# Redesigning a nanobody against a Vespidae von Hippel-Lindau beta domain protein

Target, the von Hippel-Lindau disease tumour suppressor beta domain-containing protein from Vespidae: MAENEVPFLRSLDNSQISFVRFTNCTTRTVALYWIDYQGQAISYGTLYPGSYVDIDTFVTHPWIFVDDETKERFLVNQRDVFFPEPWLEKYLNARRQYLPHRIDRTNAKIMIPMYTLLELSLRAIQNSLKYKEQVYKLDIPRSLQYELATRLPSKNNNQEDS

Starting nanobody, numbered sequentially along the chain: QVQLQESGGGLVQAGGSLRLSCAASGRTSSLFRMGWFRQAPGKEREFVAAVILNFGTTYYADSVKGRFTISRDNAKNTVFLQMNSLKPEDTAVYYCAGAPPPGSPSRSGDYDYWGKGTQVTVSS

A model of the two together, with the target as the first chain:
């Protein structure tokens, strides 16, 4: 929501280190992207199902994860963008008696989104349509027409390039 | 705390091949990206190739795709640049660079460690 209507996602600084393990908990090959200081997604590689990678990163540096084949976004902690947490803040929040003798990595588990039956149905309909004008011809409730229309482009109604 | 040493440069005829090596020493556990940059006289330093050491993912400048191959030997912390089908415009000092994550593979300002460079001269 906010990201679609506000300045884009980017890395800001290298002031706070974060120690992360990205674990592919899906049955798909996951492509990892680091979002750079200009907001460009930089491919860092892929993870096969069940595999992981340890990365030393920074708090303001966003990471995203996609299905290597379909390019659909995966989730970490129910979000489609991962923001690393500061190493020291993690242990201060758990109280100082839990400070480890070794660096403990945040395990960021990459998961396939769990969609409701409604959401799966909307995605199936969306994939069979081309333009939002087609949505208004469907015999479905108005609230669902609105939701589905937000997912499709308009047919040529304001385009210079098409 | 990381030292990079290039080798393998020299004079070669157009159409020939060279293999550059970059050996890393010191606190090499901090290295996550390694790459090659080059600088011809009177020109700005430009990106050639890079590899993400943990993943093996490689990146190439458009001018070298299909001719150059970057590879690595993680057991020795050594990165190689195999340069085939060399052209006179490939003549430059080639620099090895390294950095901890994260950063852009292709941006020189995102690399922390630099070698002294090795000259590659391609005669026509």
């Amino acid at each position: 929501m906010a990201e679609n209507e506000v300045p884009f996602l980017r890395s800001l600084d290298n002031s706070q280190i974060s120690f992360v393990r990205f674990t592919n908990c899906t049955t798909r090959t996951v492509a990892l992207y680091w979002i750079d200081y200009q907001g460009q997604a930089i491919s860092y590689g892929t993870l096969y199902p069940g595999s992981y990678v340890d990365i030393d990163t920074f708090v303001t540096h966003p990471w995203i994860f996609v299905d290597d084949e379909t390019k659909e976004r995966f989730l970490v902690n129910q979000r489609d963008v991962f923001f690393p947490e500061p190493w020291l803040e993690k242990y201060l929040n758990a109280r100082r008696q839990y400070l480890p003798h070794r660096i403990d990595r945040t395990n960021a588990k990459i998961m396939i989104p769990m969609y409701t039956l409604l959401e799966l149905s909307l995605r199936a309909i969306q994939n069979s349509l081309k333009y939002k004008e087609q949505v208004y011809k469907l015999d479905i409730p108005r609230s669902l027409q609105y939701e589905l229309a937000t997912r499709l482009p308009s047919k040529n109604n304001n385009q210079e390039d098409s | 705390q990381v030292q990079l040493q290039e080798s393998g440069g020299g004079l070669v005829q157009a159409g020939g091949s060279l293999r550059l090596s970059c050996a890393a020493s010191g606190r090499t556990s901090s290295l996550f990206r390694m790459g090659w940059f080059r600088q011809a006289p009177g020109k700005e330093r430009e990106f050639v190739a890079a590899v993400i050491l943990n993943f093996g993912t490689t990146y190439y400048a458009d001018s070298v795709k299909g001719r150059f191959t970057i590879s690595r030997d993680n057991a020795k912390n050594t990165v190689f640049l195999q340069m085939n089908s060399l052209k006179p415009e490939d003549t430059a000092v080639y620099y090895c660079a390294g950095a901890p994550p994260p950063g852009s593979p292709s941006r020189s300002g995102d690399y922390d460690y630099w070698g002294k460079g090795t000259q590659v001269t391609v005669s026509s």

All structures and effects on binding described here are computed, not measured.

## 1. Y59G

Computed for Y59G: much weaker binding to the target. In the starting nanobody, Y59 of CDR2 hydrogen-bonds to the backbone of target S43. Glycine removes the side chain and loosens the binder's own backbone, and either could explain why the variant has no reliable docked position.

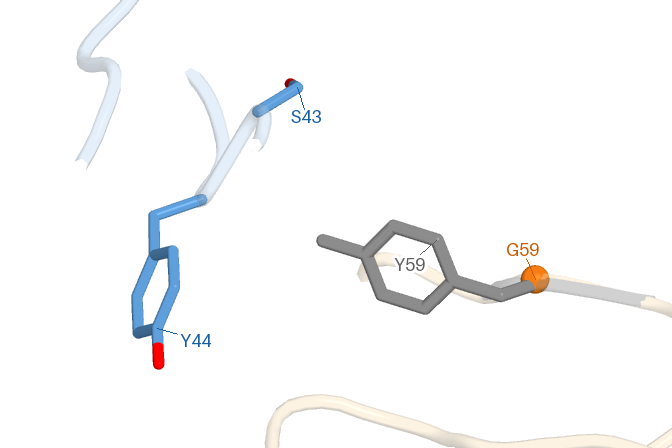
Y59G laid onto the earlier pose near target S43 and Y44, with the old side chain gray, the new residue orange and the target blue. Throughout, dashed lines are the polar contacts of just the one model drawn; the text follows the consensus of the predictions, so the two can differ.

## 2. F55Y and D110E

Modeling suggests that, with F55Y and D110E, the binder loses much of its affinity. F55 in CDR2 lies against target Y44, G45, T46, L47 and V53, while D110 in CDR3 only grazes target Y37. An added hydroxyl may be awkward on that largely nonpolar patch, but the complex is too uncertain to blame either substitution.

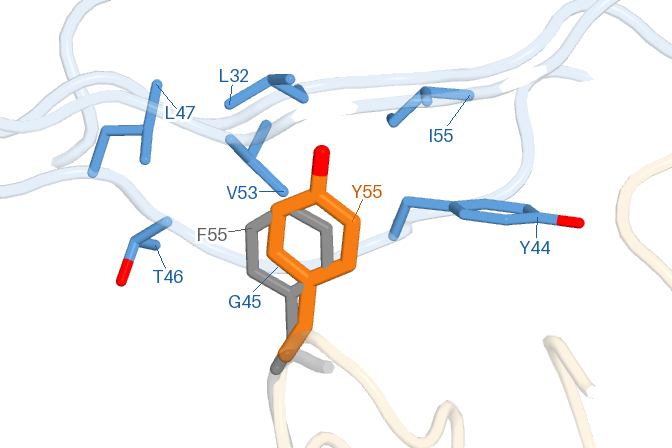
F55Y laid onto the earlier pose, beside target L32, Y44 to L47, V53 and I55.

## 3. R33W, P101R and P102Y

The binder bearing R33W, P101R and P102Y is predicted to fall far short of the working design. R33 in CDR1 and P101 in CDR3 are marginal contacts, but P102 nestles against target W34, T57, F58 and W63. Tyrosine may be too large there, and replacing both prolines could relax the loop. No credible pose emerges to separate these possibilities.

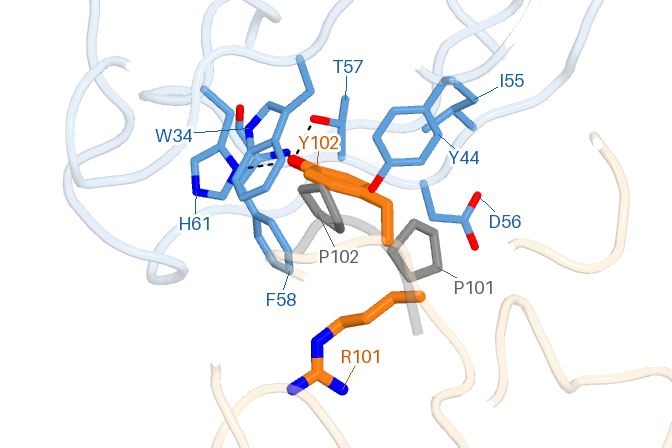
P102Y and P101R near target W34, Y44, D56, T57 and F58.

## 4. G103P

Introduced into this binder, G103P is a major predicted setback. The backbone of G103 in CDR3 hydrogen-bonds to target Y44. Proline has no amide hydrogen and cannot adopt many glycine conformations, so it probably disrupts this turn, and the model no longer places the binder with confidence.

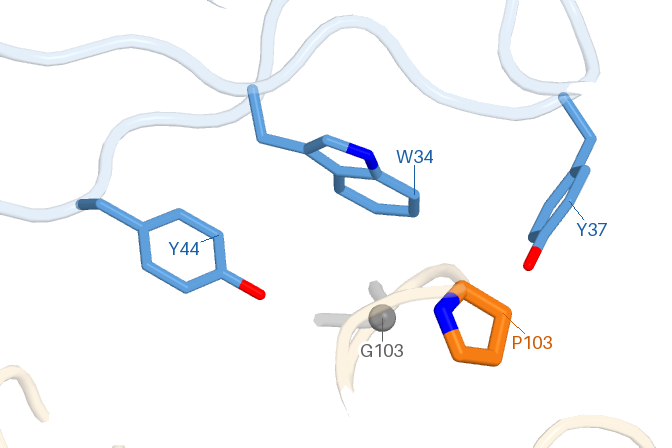
G103P with target W34, Y37 and Y44.

## 5. Y59W, P101E and P105V

Y59W, P101E and P105V together are expected to lower affinity sharply, and no dependable pose is found. Tryptophan lacks the hydroxyl that Y59 can offer target S43, glutamate brings negative charge near target D56, and valine replaces a CDR3 proline resting on target I42. Any of these could contribute.

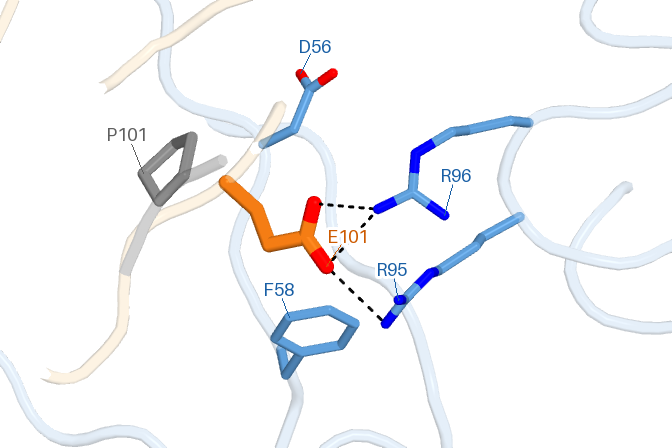
P101E with target D56, F58, R95 and R96.

## 6. F32R and G103S

For F32R with G103S, the calculation gives far weaker binding. F32 in CDR1 packs against target Y44 and I55, a hydrophobic setting likely to disfavor a charge. Serine adds a side chain where the G103 backbone meets target Y44. The docking is unresolved, so the starting sequence remains the working design.

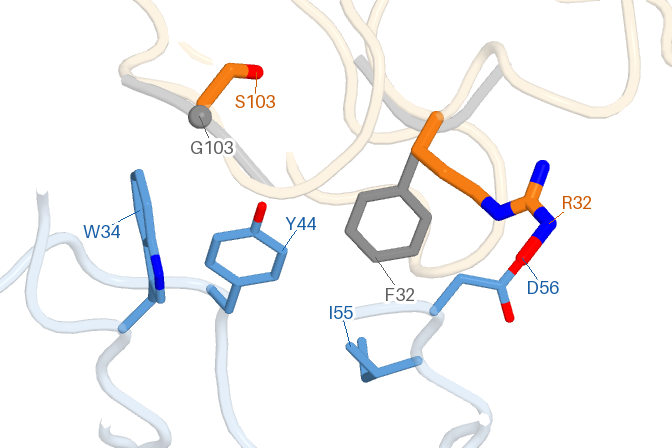
F32R and G103S among target W34, Y44, I55 and D56.

## 7. F32L, N54M and F55S

With F32L, N54M and F55S, modeling suggests that the binder gains affinity. L32 keeps the contacts with target Y44 and I55. N54 only brushed target V53 and D54, whereas M54 packs on Y44, G45 and V53, taking over part of the surface F55 covered. S55 now sits against target S43 and Y44 and hydrogen-bonds to the S43 backbone.

The pose shifts: binder P102 reaches target Y44, while binder T57, Y59 and G103 lose their hydrogen bonds. Exchanging the nonpolar and polar roles of positions 54 and 55 plausibly suits this strand, though no substitution is isolated. All three enter the working design.

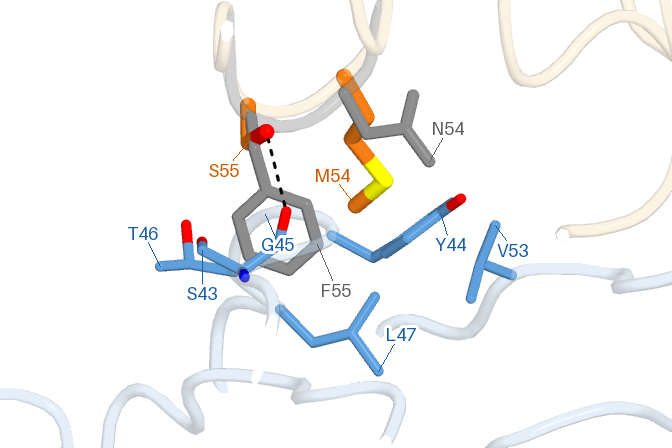
F55S and N54M along target S43 to L47 and V53, with the old binder laid onto the new pose.

## 8. S104G

The S104G binder is predicted to underperform the working design by a wide margin. S104 in CDR3 lightly touches target Y37, and G104 lightly touches W34 and Y37. These contacts do not explain the loss; a second consecutive glycine may make the loop too flexible.

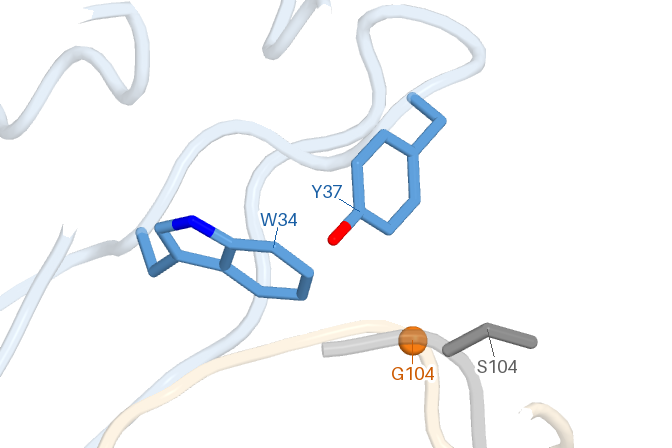
S104G beside target W34 and Y37.

## 9. I52R

I52R is a severe setback for modeled binding and leaves no trustworthy pose. I52 in CDR2 packs against the ring of target Y44. A long, charged arginine probably fits poorly where a compact hydrophobic side chain sat.

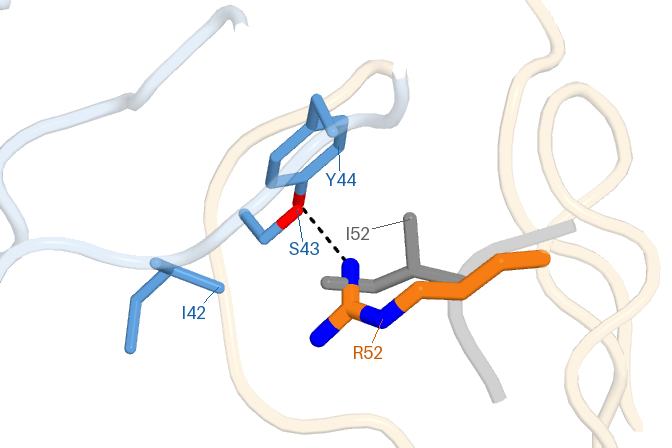
I52R near target I42, S43 and Y44.

## 10. R33F and P102A

R33F and P102A are expected to raise affinity. R33 scarcely reached target Y44, whereas F33 packs against it. A102 gives up proline's contacts with target W34 and T57, keeps Y44 and W63, and forms a backbone-to-backbone hydrogen bond with D56, plausibly through its newly available amide hydrogen.

Binder G103 also regains its bond to target Y44, and S104 settles against W34 and Y37. Either substitution could drive the gain, and both are carried forward.

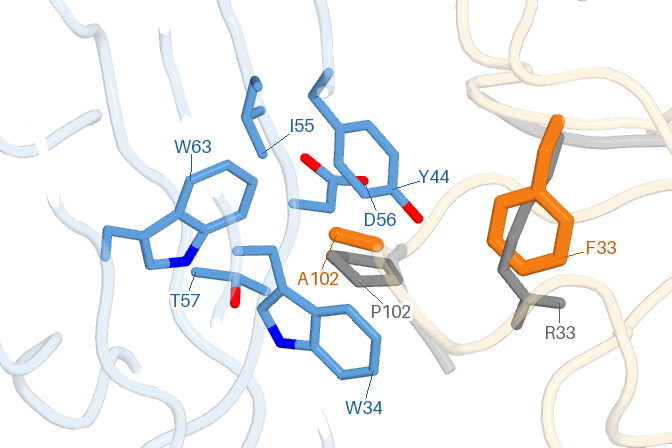
P102A and R33F with target W34, Y44, I55, D56, T57 and W63.

## 11. A102F, G103H and D110L

Computed for A102F, G103H and D110L: greatly weakened binding, with no convincing pose. Large rings replace the small residues whose backbones bond to target D56 and Y44, probably crowding the loop. Leucine also cannot make the hydrogen bonds that D110 now forms with target N14 and Y37.

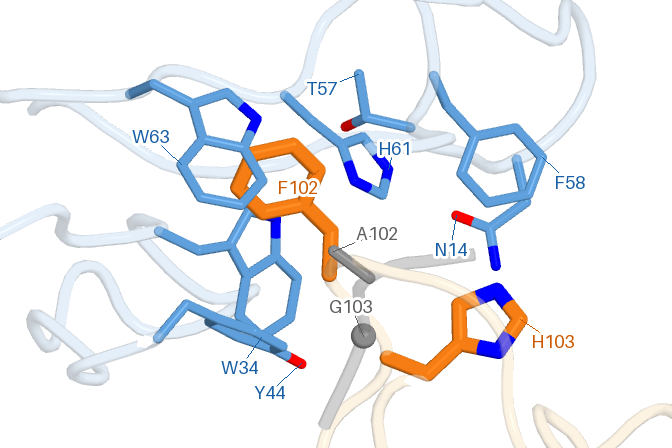
A102F and G103H laid onto the earlier pose, near target W34, Y44, F58 and W63.

## 12. F33Y, S55R and A102L

Modeling suggests that F33Y, S55R and A102L cost the binder much of its affinity. In the working design all three positions touch target Y44, and each replacement is larger. Crowding is a reasonable guess, particularly at 55 and 102, but the placement is too uncertain to confirm it.

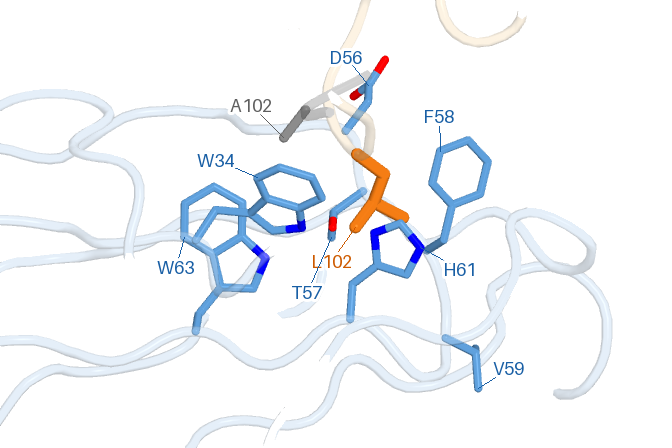
A102L laid onto the earlier pose, near target W34, D56, T57, F58 and W63.

## 13. P100H

The binder bearing P100H is predicted to perform much like the working design. Proline and histidine both merely skim target D56, so this CDR3 side chain seems peripheral. P100 stays.

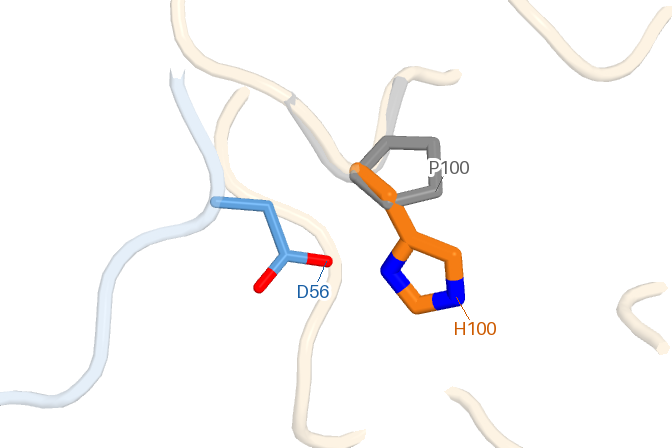
P100H beside target D56.

## 14. P101Y, R107I and D110V

Together, P101Y, R107I and D110V are a large predicted setback. Y101 keeps proline's packing on target D56 and F58 and adds I17, while binder Y59 picks up target I42. However, I107 loses arginine's packing on target Y37, and V110 only grazes N14, without aspartate's hydrogen bonds to N14 and Y37. These losses probably outweigh the new packing, although a cost from tyrosine cannot be excluded.

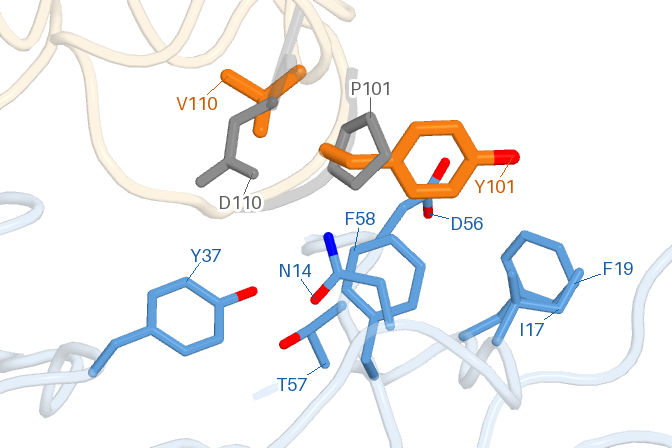
P101Y and D110V with target N14, I17, F19, Y37, D56, T57 and F58.

## 15. P101F

P101F is expected to raise affinity. Phenylalanine retains the contacts with target D56 and F58 and extends to I17, F19 and T57. Its ring appears to cover a hydrophobic patch beyond proline's reach, this time with binder R107 and D110 retained. As the only substitution, it earns the credit and is kept.

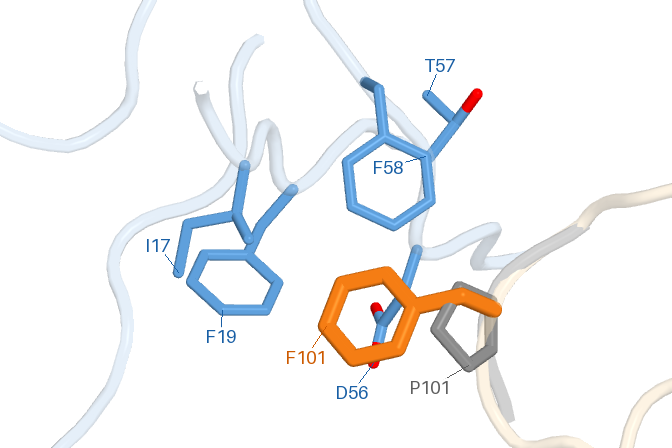
P101F against target I17, F19, D56, T57 and F58.

## What the target wants

The best design combines F32L, R33F, N54M, F55S, P101F and P102A. It has a confidently modeled interface and is predicted to bind far better than the starting nanobody.

Final sequence: QVQLQESGGGLVQAGGSLRLSCAASGRTSSLLFMGWFRQAPGKEREFVAAVILMSGTTYYADSVKGRFTISRDNAKNTVFLQMNSLKPEDTAVYYCAGAPFAGSPSRSGDYDYWGKGTQVTVSS

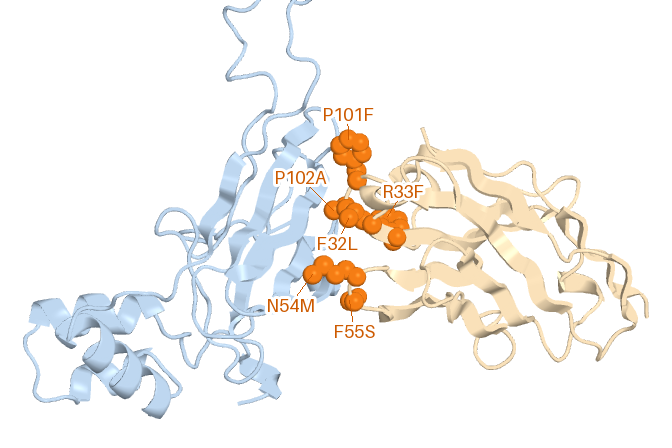
The final complex, with the target pale blue, the binder pale orange and the changed side chains as orange spheres.

The predictions favor hydrophobic side chains around target Y44, supplied by binder L32, F33 and I52. Binder M54 continues this packing toward target L47 and V53, paired with a small polar S55 that bonds to the S43 backbone.

In CDR3, they favor phenylalanine at 101 for the target patch around I17, F19 and F58, followed by small A102 and G103, whose backbones bond to target D56 and Y44. Binder S104, R107 and D110 are best retained around target Y37, with D110 also bonding to N14.

The clearest things to avoid, each predicted to be harmful alone, are arginine at 52, proline at 103, glycine at 104 and, in the starting pose, glycine at 59. Bulky residues at 102 or 103, arginine at 32 or 55, and hydrophobic replacements at 107 or 110 also look unfavorable, but appear only alongside other substitutions.